User: The target is an ELM2 domain-containing protein from Alkaliphilus: MMELQLAKNKLVADNYTCVVVSKGVVCYTSVEKGIKPLMLPLMQDKNIFSNMVLADKIIGKAAALLVIYSGITKVYADTMSSEAKKIFEKNNVHYEYQVEVPYILNRDKTSICPIEKLVEKIDSPDDAYNEIKEFLIK

The starting nanobody is: EVQLVESGGGLVQPGGSLRLSCVGSGRTDRISVMGWYRQAPGQEPEFLARIARNGSTSYADSVKGRFTISRDLAKSTVYLQMDYLKPEDTAVYYCNALVSGDPYIAWGQGTQVTVSS

This is the structural model for those sequences.
């Protein structure tokens, strides 16, 4: 509640892409775009964000599955996809957003984001993590 | 950049204690989480403990009750107190840090702990 507002305020005020808060403290920030802000720490330690709160500029299905995988309990997004909402509702994660969109697009807005396409038919948080990890390693 | 240097390893008898230190330098204001890991020869690295910026701690079940993570913010230092050491605790112990901003993981060089009669 107050932690989610802190994360949202920090995200907007300092133009971060990703902010994680725990117990009233900003614990992690990133300016890196895409899925890497969540994946790099999670590849180190699945539980690194457990019971923490996330604010992110864009949350699609891939990020939503990683939220479930990580044990983050509350999220805010400037832009949230319809599929992300469904994931959070199914898993009882508290979520807020500014704008809902049907799809997360690539940076050129010519097609669906590659990571979103990668997880399109995946519903398991563990499977999503593994597929995204393999994609990033190549 | 963040640099980490571990110290405090050494030879100790079973049942003994050691306190490891991990001193951070550079952009320590960007450190989000610090942790301790160990790796014995021929084994996979093992998570032991971590401490977040807000002071929250977490431990692996294998060391809970015997190991304690703590910190001194003024010195940018994280400690691992290890009690009731067993031969199975013999390993190289590593400190790491999750660094915010343009995120990455910083690792120390490691410090050897040997538990032997």
């Amino acid at each position: 509640m107050m932690e989610l507002q802190l994360a949202k305020n920090k995200l907007v005020a300092d133009n971060y892409t990703c902010v994680v808060v725990s117990k009233g403290v900003v614990c992690y920030t990133s300016v890196e775009k895409g899925i890497k802000p969540l994946m790099l720490p999670l590849m180190q330690d699945k539980n690194i964000f457990s019971n923490m709160v996330l604010a992110d500029k864009i949350i699609g299905k891939a990020a939503a599955l990683l939220v479930i995988y990580s044990g983050i309990t509350k999220v805010y997004a400037d832009t949230m996809s319809s599929e992300a909402k469904k994931i959070f509702e199914k898993n009882n994660v508290h979520y807020e957003y500014q704008v809902e969109v049907p799809y997360i697009l690539n940076r050129d807005k010519t097609s669906i984001c590659p990571i979103e396409k990668l997880v399109e038919k995946i519903d398991s948080p563990d499977d999503a993590y593994n597929e995204i990890k393999e994609f990033l390693i190549k | 950049e963040v640099q980490l240097v571990e110290s405090g390893g050494g030879l100790v008898q079973p049942g003994g204690s050691l306190r490891l230190s991990c001193v951070g330098s550079g952009r320590t204001d960007r450190i989000s989480v610090m942790g301790w890991y160990r790796q014995a020869p021929g084994q996979e690295p093992e998570f032991l403990a971590r401490i977040a910026r807000n002071g929250s701690t977490s431990y692996a079940d294998s060391v809970k009750g015997r190991f304690t993570i703590s910190r001194d913010l003024a010195k940018s230092t994280v400690y691992l107190q290890m009690d009731y050491l067993k031969p199975e605790d013999t390993a190289v112990y590593y400190c790491n840090a999750l660094v915010s901003g343009d995120p990455y993981i910083a690792w120390g060089q490691g410090t050897q702990v040997t538990v032997s009669s």

Reply: Every structure and effect described here is computed by prediction rather than measured.

User: Numbering each chain sequentially, the first edit is G101N in the binder's CDR3, with no reliable starting pose to show what Gly101 touches. Does the binder hold on any differently?

Reply: Yes, it is predicted to hold on better. Asn101 makes backbone hydrogen bonds with target Thr29, Ser30 and Val31, and its side chain bonds to Thr29, which probably helps anchor the loop. This becomes the parent sequence.

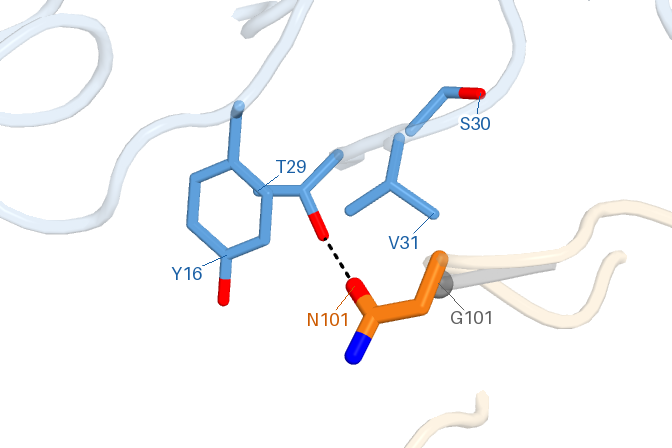
G101N near target Tyr16, Thr29, Ser30 and Val31, with the old residue gray, the new orange and target residues blue. The close-ups each come from a single predicted structure, whose polar contacts are dashed; the text goes by what most predictions agree on, which may be fewer bonds.

User: Binder Ile105 rests against target Leu40 and Gln44. Does I105L bind more tightly or more loosely?

Reply: Far more loosely, by prediction. No dependable pose remains, so contacts cannot explain why. Ile105 stays.

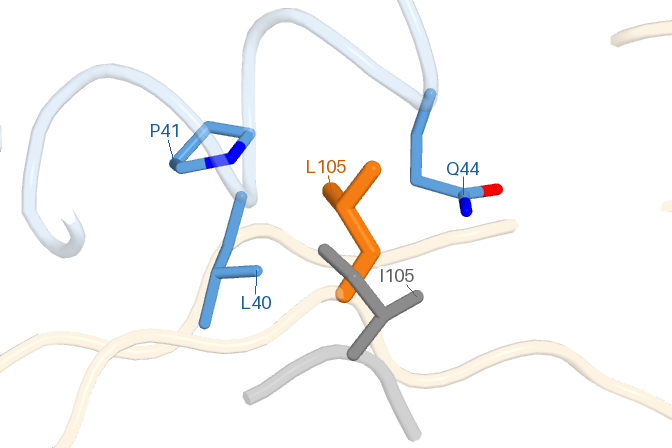
I105L beside target Leu40, Pro41 and Gln44.

User: In CDR3, Val99 only grazes target Tyr28. Is V99E worse at binding?

Reply: No, it is predicted to be far better, and is kept. Glu99 merely brushes target Cys27 and Tyr28, but the binder repositions. Its Ser32 moves from target Tyr28 to Cys27, Val33 joins it there, and Tyr37 hydrogen-bonds to target Asp45. Binder Arg50 and Asn54 lose their links to target Asp45 and Ser22. Glu99's own contacts do not explain the gain.

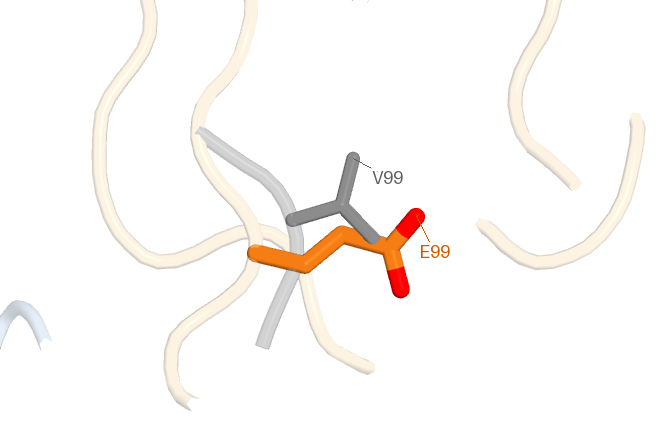
V99E, with the old binder laid onto the new pose.

User: Binder Ser100 hydrogen-bonds through its backbone to target Thr29. True or false: S100P binds less tightly.

Reply: False; modelled binding is tighter. Pro100 keeps those bonds and adds packing against target Cys27, and its ring may steady the loop along this strand. The edit carries forward.

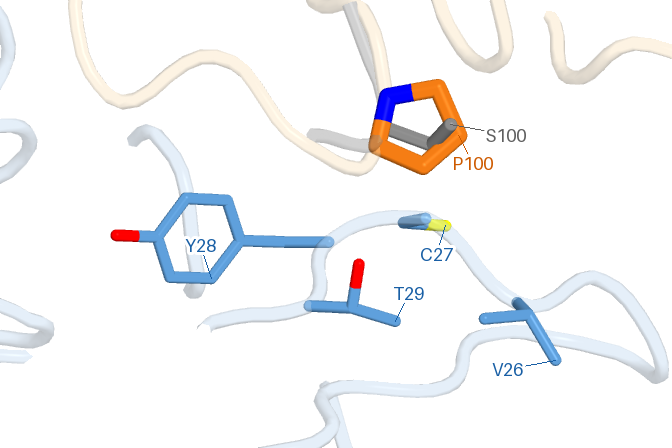
S100P beside target Val26, Cys27, Tyr28 and Thr29.

User: In CDR2, Ala52 touches target Val25 and Ser58 hydrogen-bonds to target Lys23, while CDR3's Asn101 bonds to target Thr29. Would A52L, S58D and N101R together strengthen binding?

Reply: Yes, it is expected to strengthen. Leu52 reaches target Ser22, Lys23 and Val25, Asp58 forms a salt bridge with Lys23, and Arg101 hydrogen-bonds to target Tyr16. Fuller packing and charge pairing may both help, though no edit is isolated. All three enter the parent sequence.

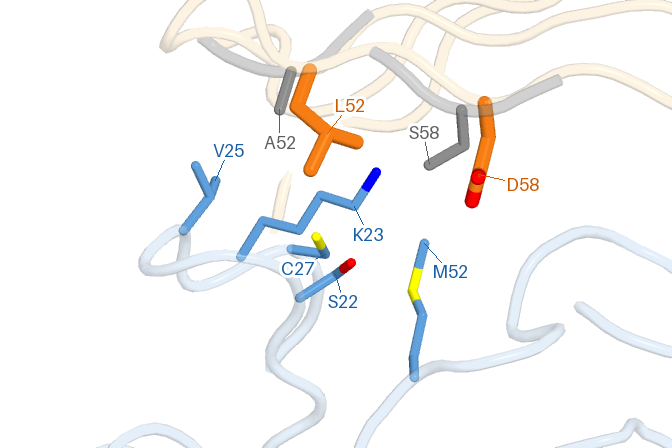
A52L and S58D near target Ser22, Lys23 and Val25.

User: What's the verdict on D58Q, which replaces that salt-bridge partner of target Lys23?

Reply: Unfavorable, with much weaker predicted binding. Gln58 finds no lasting contact and the pose moves, suggesting that a negative charge suits this spot. Asp58 stays.

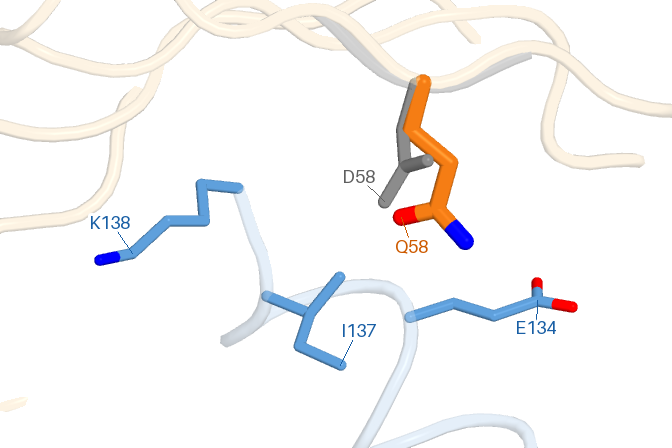
D58Q with target Glu134, Ile137 and Lys138, the old binder laid onto the new pose.

User: CDR3's Asp102 hardly reaches target Tyr28. Does D102S change the binder's hold?

Reply: Not really; the predicted hold is about the same. Ser102 is just as peripheral, which may be why. The edit is not kept.

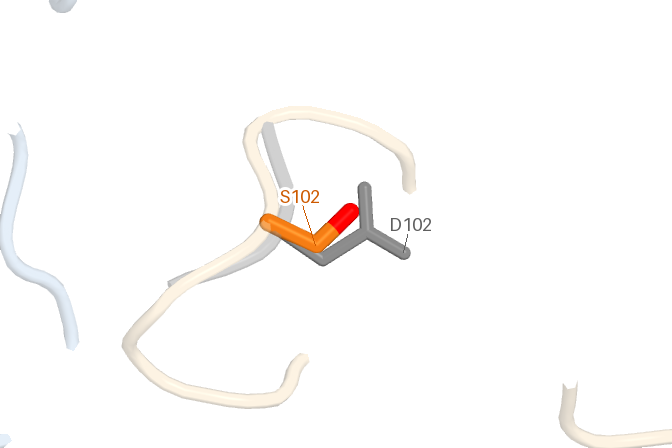
Close-up of D102S.

User: CDR2's Ser56 lies against target Lys23. Is binding tighter or looser with S56K?

Reply: Looser, as modelled. Lys56 still touches Lys23, while binder Pro100 loses its packing on target Cys27. Repulsion between the lysines is a plausible cause. Ser56 stays.

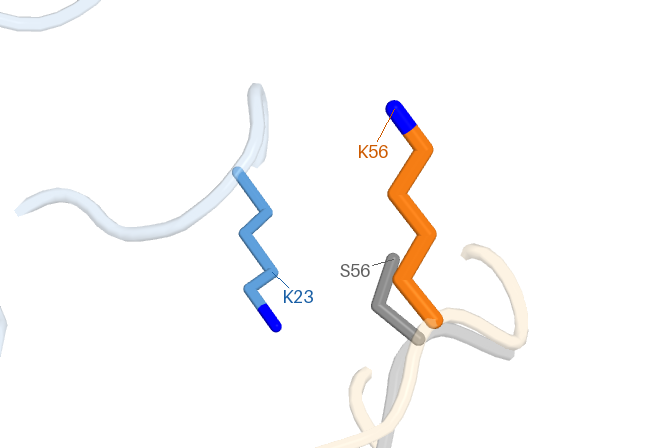
S56K beside target Lys23.

User: This round combines S56D, T57E and Y104L. Binder Ser56 touches target Lys23, Thr57's backbone bonds to it, and Tyr104 skims target Leu40 and Gln44. Is the variant worse?

Reply: Yes, predicted binding is far worse, so it is dropped. The Lys23 contacts persist, but Leu104 has no stable partner. Binder Pro103 leaves target Leu40, and both Pro103 and Ile105 lose backbone bonds to target Gln44. CDR3 seems to loosen from the helix, though no single edit can be blamed.

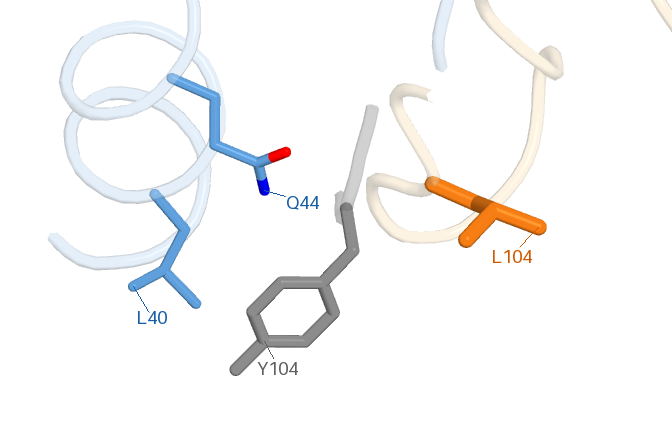
Y104L near target Leu40 and Gln44.

User: True or false: S56T, replacing the binder serine against target Lys23, binds less tightly.

Reply: False; computed binding is roughly equal. Thr56, also small and polar, keeps the contact. Binder Asp58 loses its salt bridge without evident cost, so that bridge alone may not explain D58Q. The parent sequence stands.

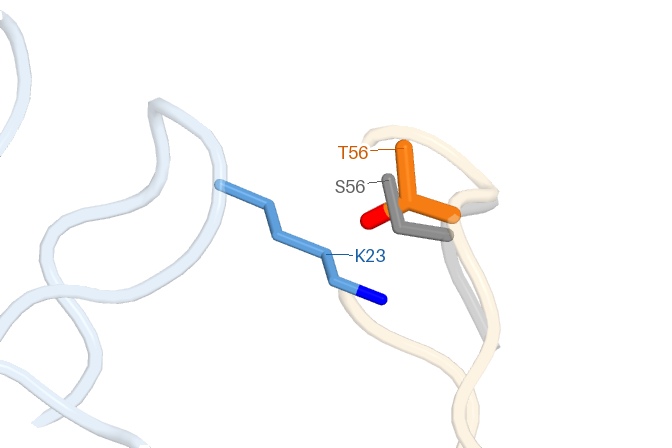
S56T beside target Lys23.

User: Binder Ile105 now nestles against target Pro41, Gln44 and Ile48, with a backbone bond to Gln44. Would I105V strengthen binding?

Reply: No, it is expected to stay about the same. The shorter Val105 loses only Pro41, and binder Asp58's bridge is also lost. Binder Tyr104 and Trp107 gain contacts with target Gln44, perhaps compensating. Ile105 stays.

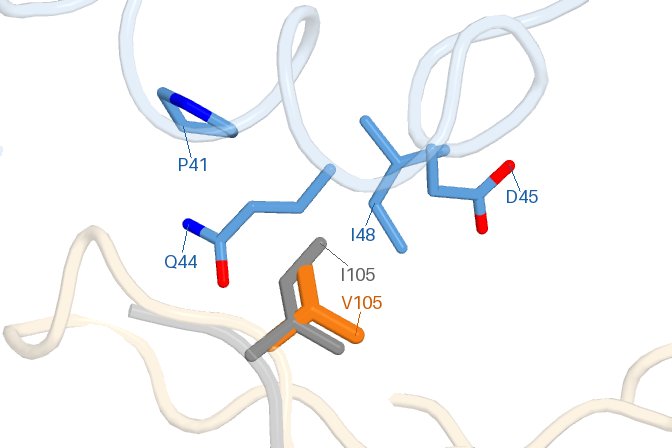
I105V among target Pro41, Gln44, Asp45 and Ile48.

User: Starting from those same Ile105 contacts, what's the verdict on I105L in the current parent sequence?

Reply: Neutral: predicted binding is essentially unchanged, and the edit is not kept. Leu105 retains the contacts and adds target Asp45. The same edit was very costly in round two, so the intervening edits may have made the interface more tolerant.

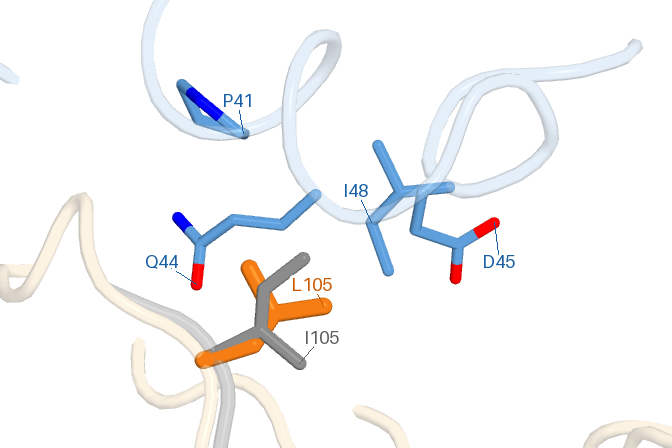
I105L among target Pro41, Gln44, Asp45 and Ile48.

User: CDR1's Ser32 touches target Cys27 and hydrogen-bonds to its backbone. Is S32V worse?

Reply: Yes, far worse in the prediction. Val32 still touches Cys27 but has no hydroxyl for the bond. Binder Asp58, Leu98 and Pro103 also lose contacts with target Lys23, Tyr28 and Leu40, respectively. Ser32 probably helps seat the whole binder, and it stays.

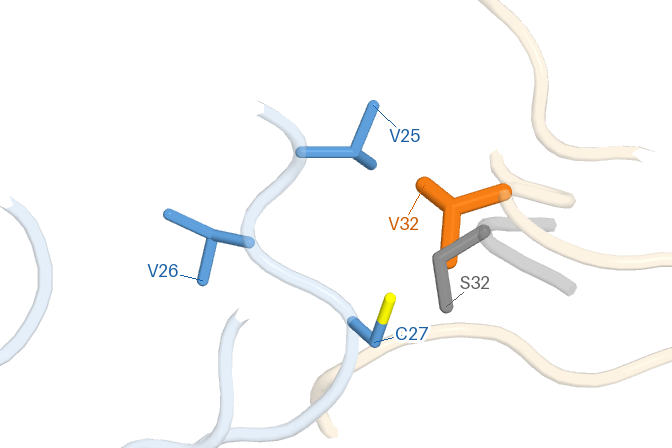
S32V beside target Val25, Val26 and Cys27.

User: Binder Leu52 covers target Ser22, Lys23 and Val25, Thr57's backbone bonds to Lys23, and Ile105 meets target Pro41, Gln44 and Ile48. Do L52W, T57I and I105L together alter the hold?

Reply: Yes, the binder is predicted to lose much of its hold, with no trustworthy pose left. I105L alone is tolerated here, so the bulky tryptophan, Ile57 or the combination is suspect. None is kept.

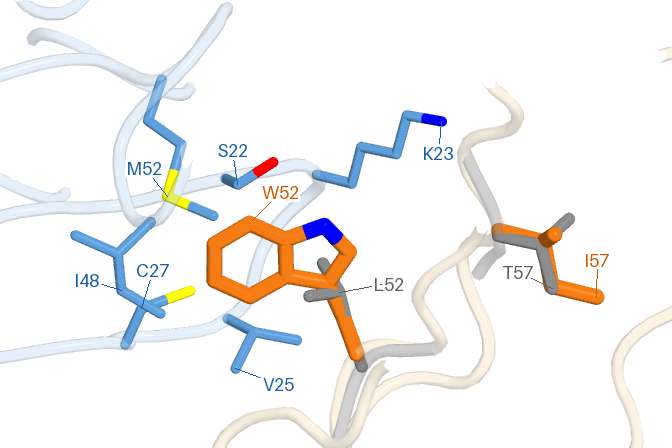
L52W and T57I laid onto the earlier pose, near target Ser22, Lys23 and Val25.

User: Binder Ser56 touches target Lys23, Glu99 grazes target Cys27, and Tyr104 skims target Leu40 and Gln44. Is binding tighter or looser with S56D, E99V and Y104R?

Reply: Neither; modelled binding is about equal, and the parent sequence stands. Asp56 keeps the Lys23 contact, while Val99 and Arg104 make only glancing contact. Glu99 thus seems dispensable in this combination, and S56D alone is unlikely to explain round nine.

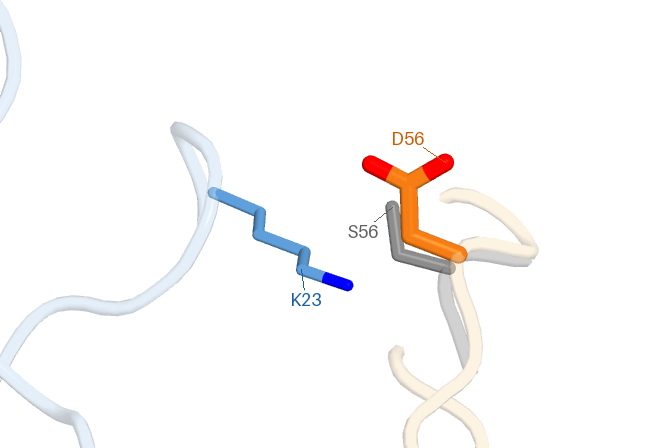
S56D beside target Lys23.

User: In CDR2, Arg50 hydrogen-bonds to target Asn47 and Ser50 and touches target Met52. Binder Asn54 bonds to target Lys23's backbone and touches Val25, while Asp58 pairs with Lys23. True or false: R50D, N54V and D58W together bind less tightly.

Reply: True, far less tightly by prediction, and no credible pose emerges. Removing several polar anchors at once is the likely cause, but their shares cannot be separated. All are discarded.

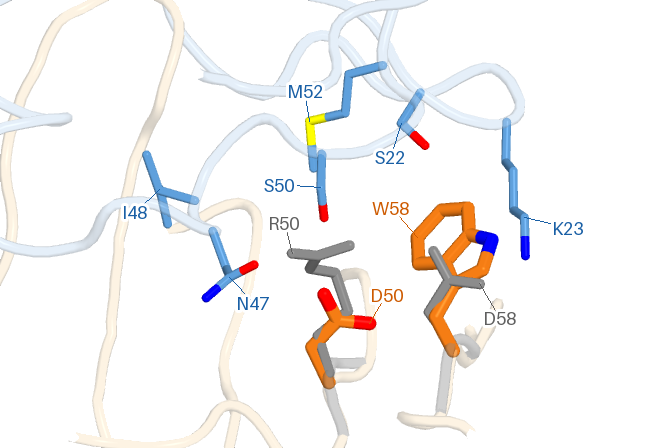
R50D and D58W laid onto the earlier pose, near target Lys23, Asn47, Ser50 and Met52.

User: Binder Arg101 hydrogen-bonds to target Tyr16. Would R101H strengthen binding?

Reply: No, computed binding stays about the same. His101 lies against target Tyr16 and Thr29 and hydrogen-bonds to Thr29, apparently an even trade. Arg101 stays.

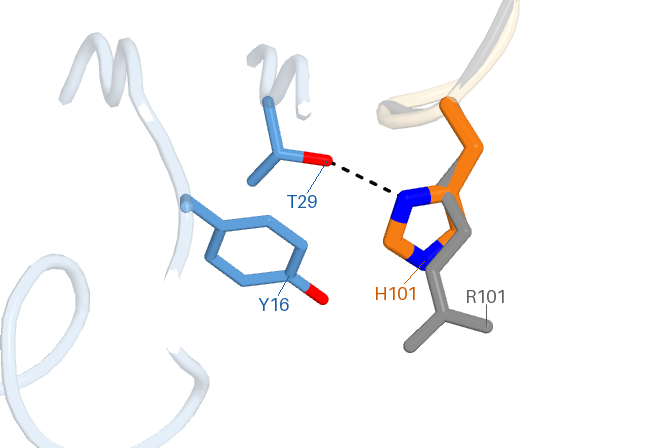
R101H beside target Tyr16 and Thr29.

User: Which design comes out best, and what does this target want?

Reply: The best carries A52L, S58D, V99E, S100P and G101R, with a confidently modelled interface and far better predicted binding than the start: EVQLVESGGGLVQPGGSLRLSCVGSGRTDRISVMGWYRQAPGQEPEFLARILRNGSTDYADSVKGRFTISRDLAKSTVYLQMDYLKPEDTAVYYCNALEPRDPYIAWGQGTQVTVSS

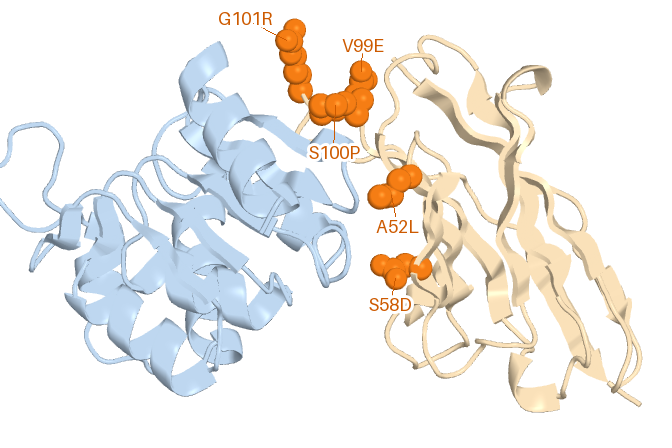
The final complex, with the target pale blue, the binder pale orange and side chains that differ from the start as orange spheres.

The predictions favor a CDR3 whose backbone pairs with target Thr29, with proline at 100 and a hydrogen-bonding side chain at 101. Binder Leu98, Pro103 and an aliphatic residue at 105 cover target Tyr28, Ile48 and the helix from Leu40 to Gln44. Isoleucine is the safest choice at 105, though valine and leucine fit the improved interface. Glu99 helps greatly early on but later appears replaceable.

In CDR1, they favor serine at 32, bonding to target Cys27's backbone. In CDR2, the favored design surrounds target Lys23 and Val25 with hydrophobic Leu52, polar Asn54 and acidic Asp58, while Arg50 bonds to the target loop at Asn47 and Ser50. Framework Tyr37 and Trp107 meet target Asp45.

The predictions argue against valine at 32, lysine at 56 and glutamine at 58, and against combined edits that crowd CDR2, strip its polar contacts or draw CDR3 away from the helix.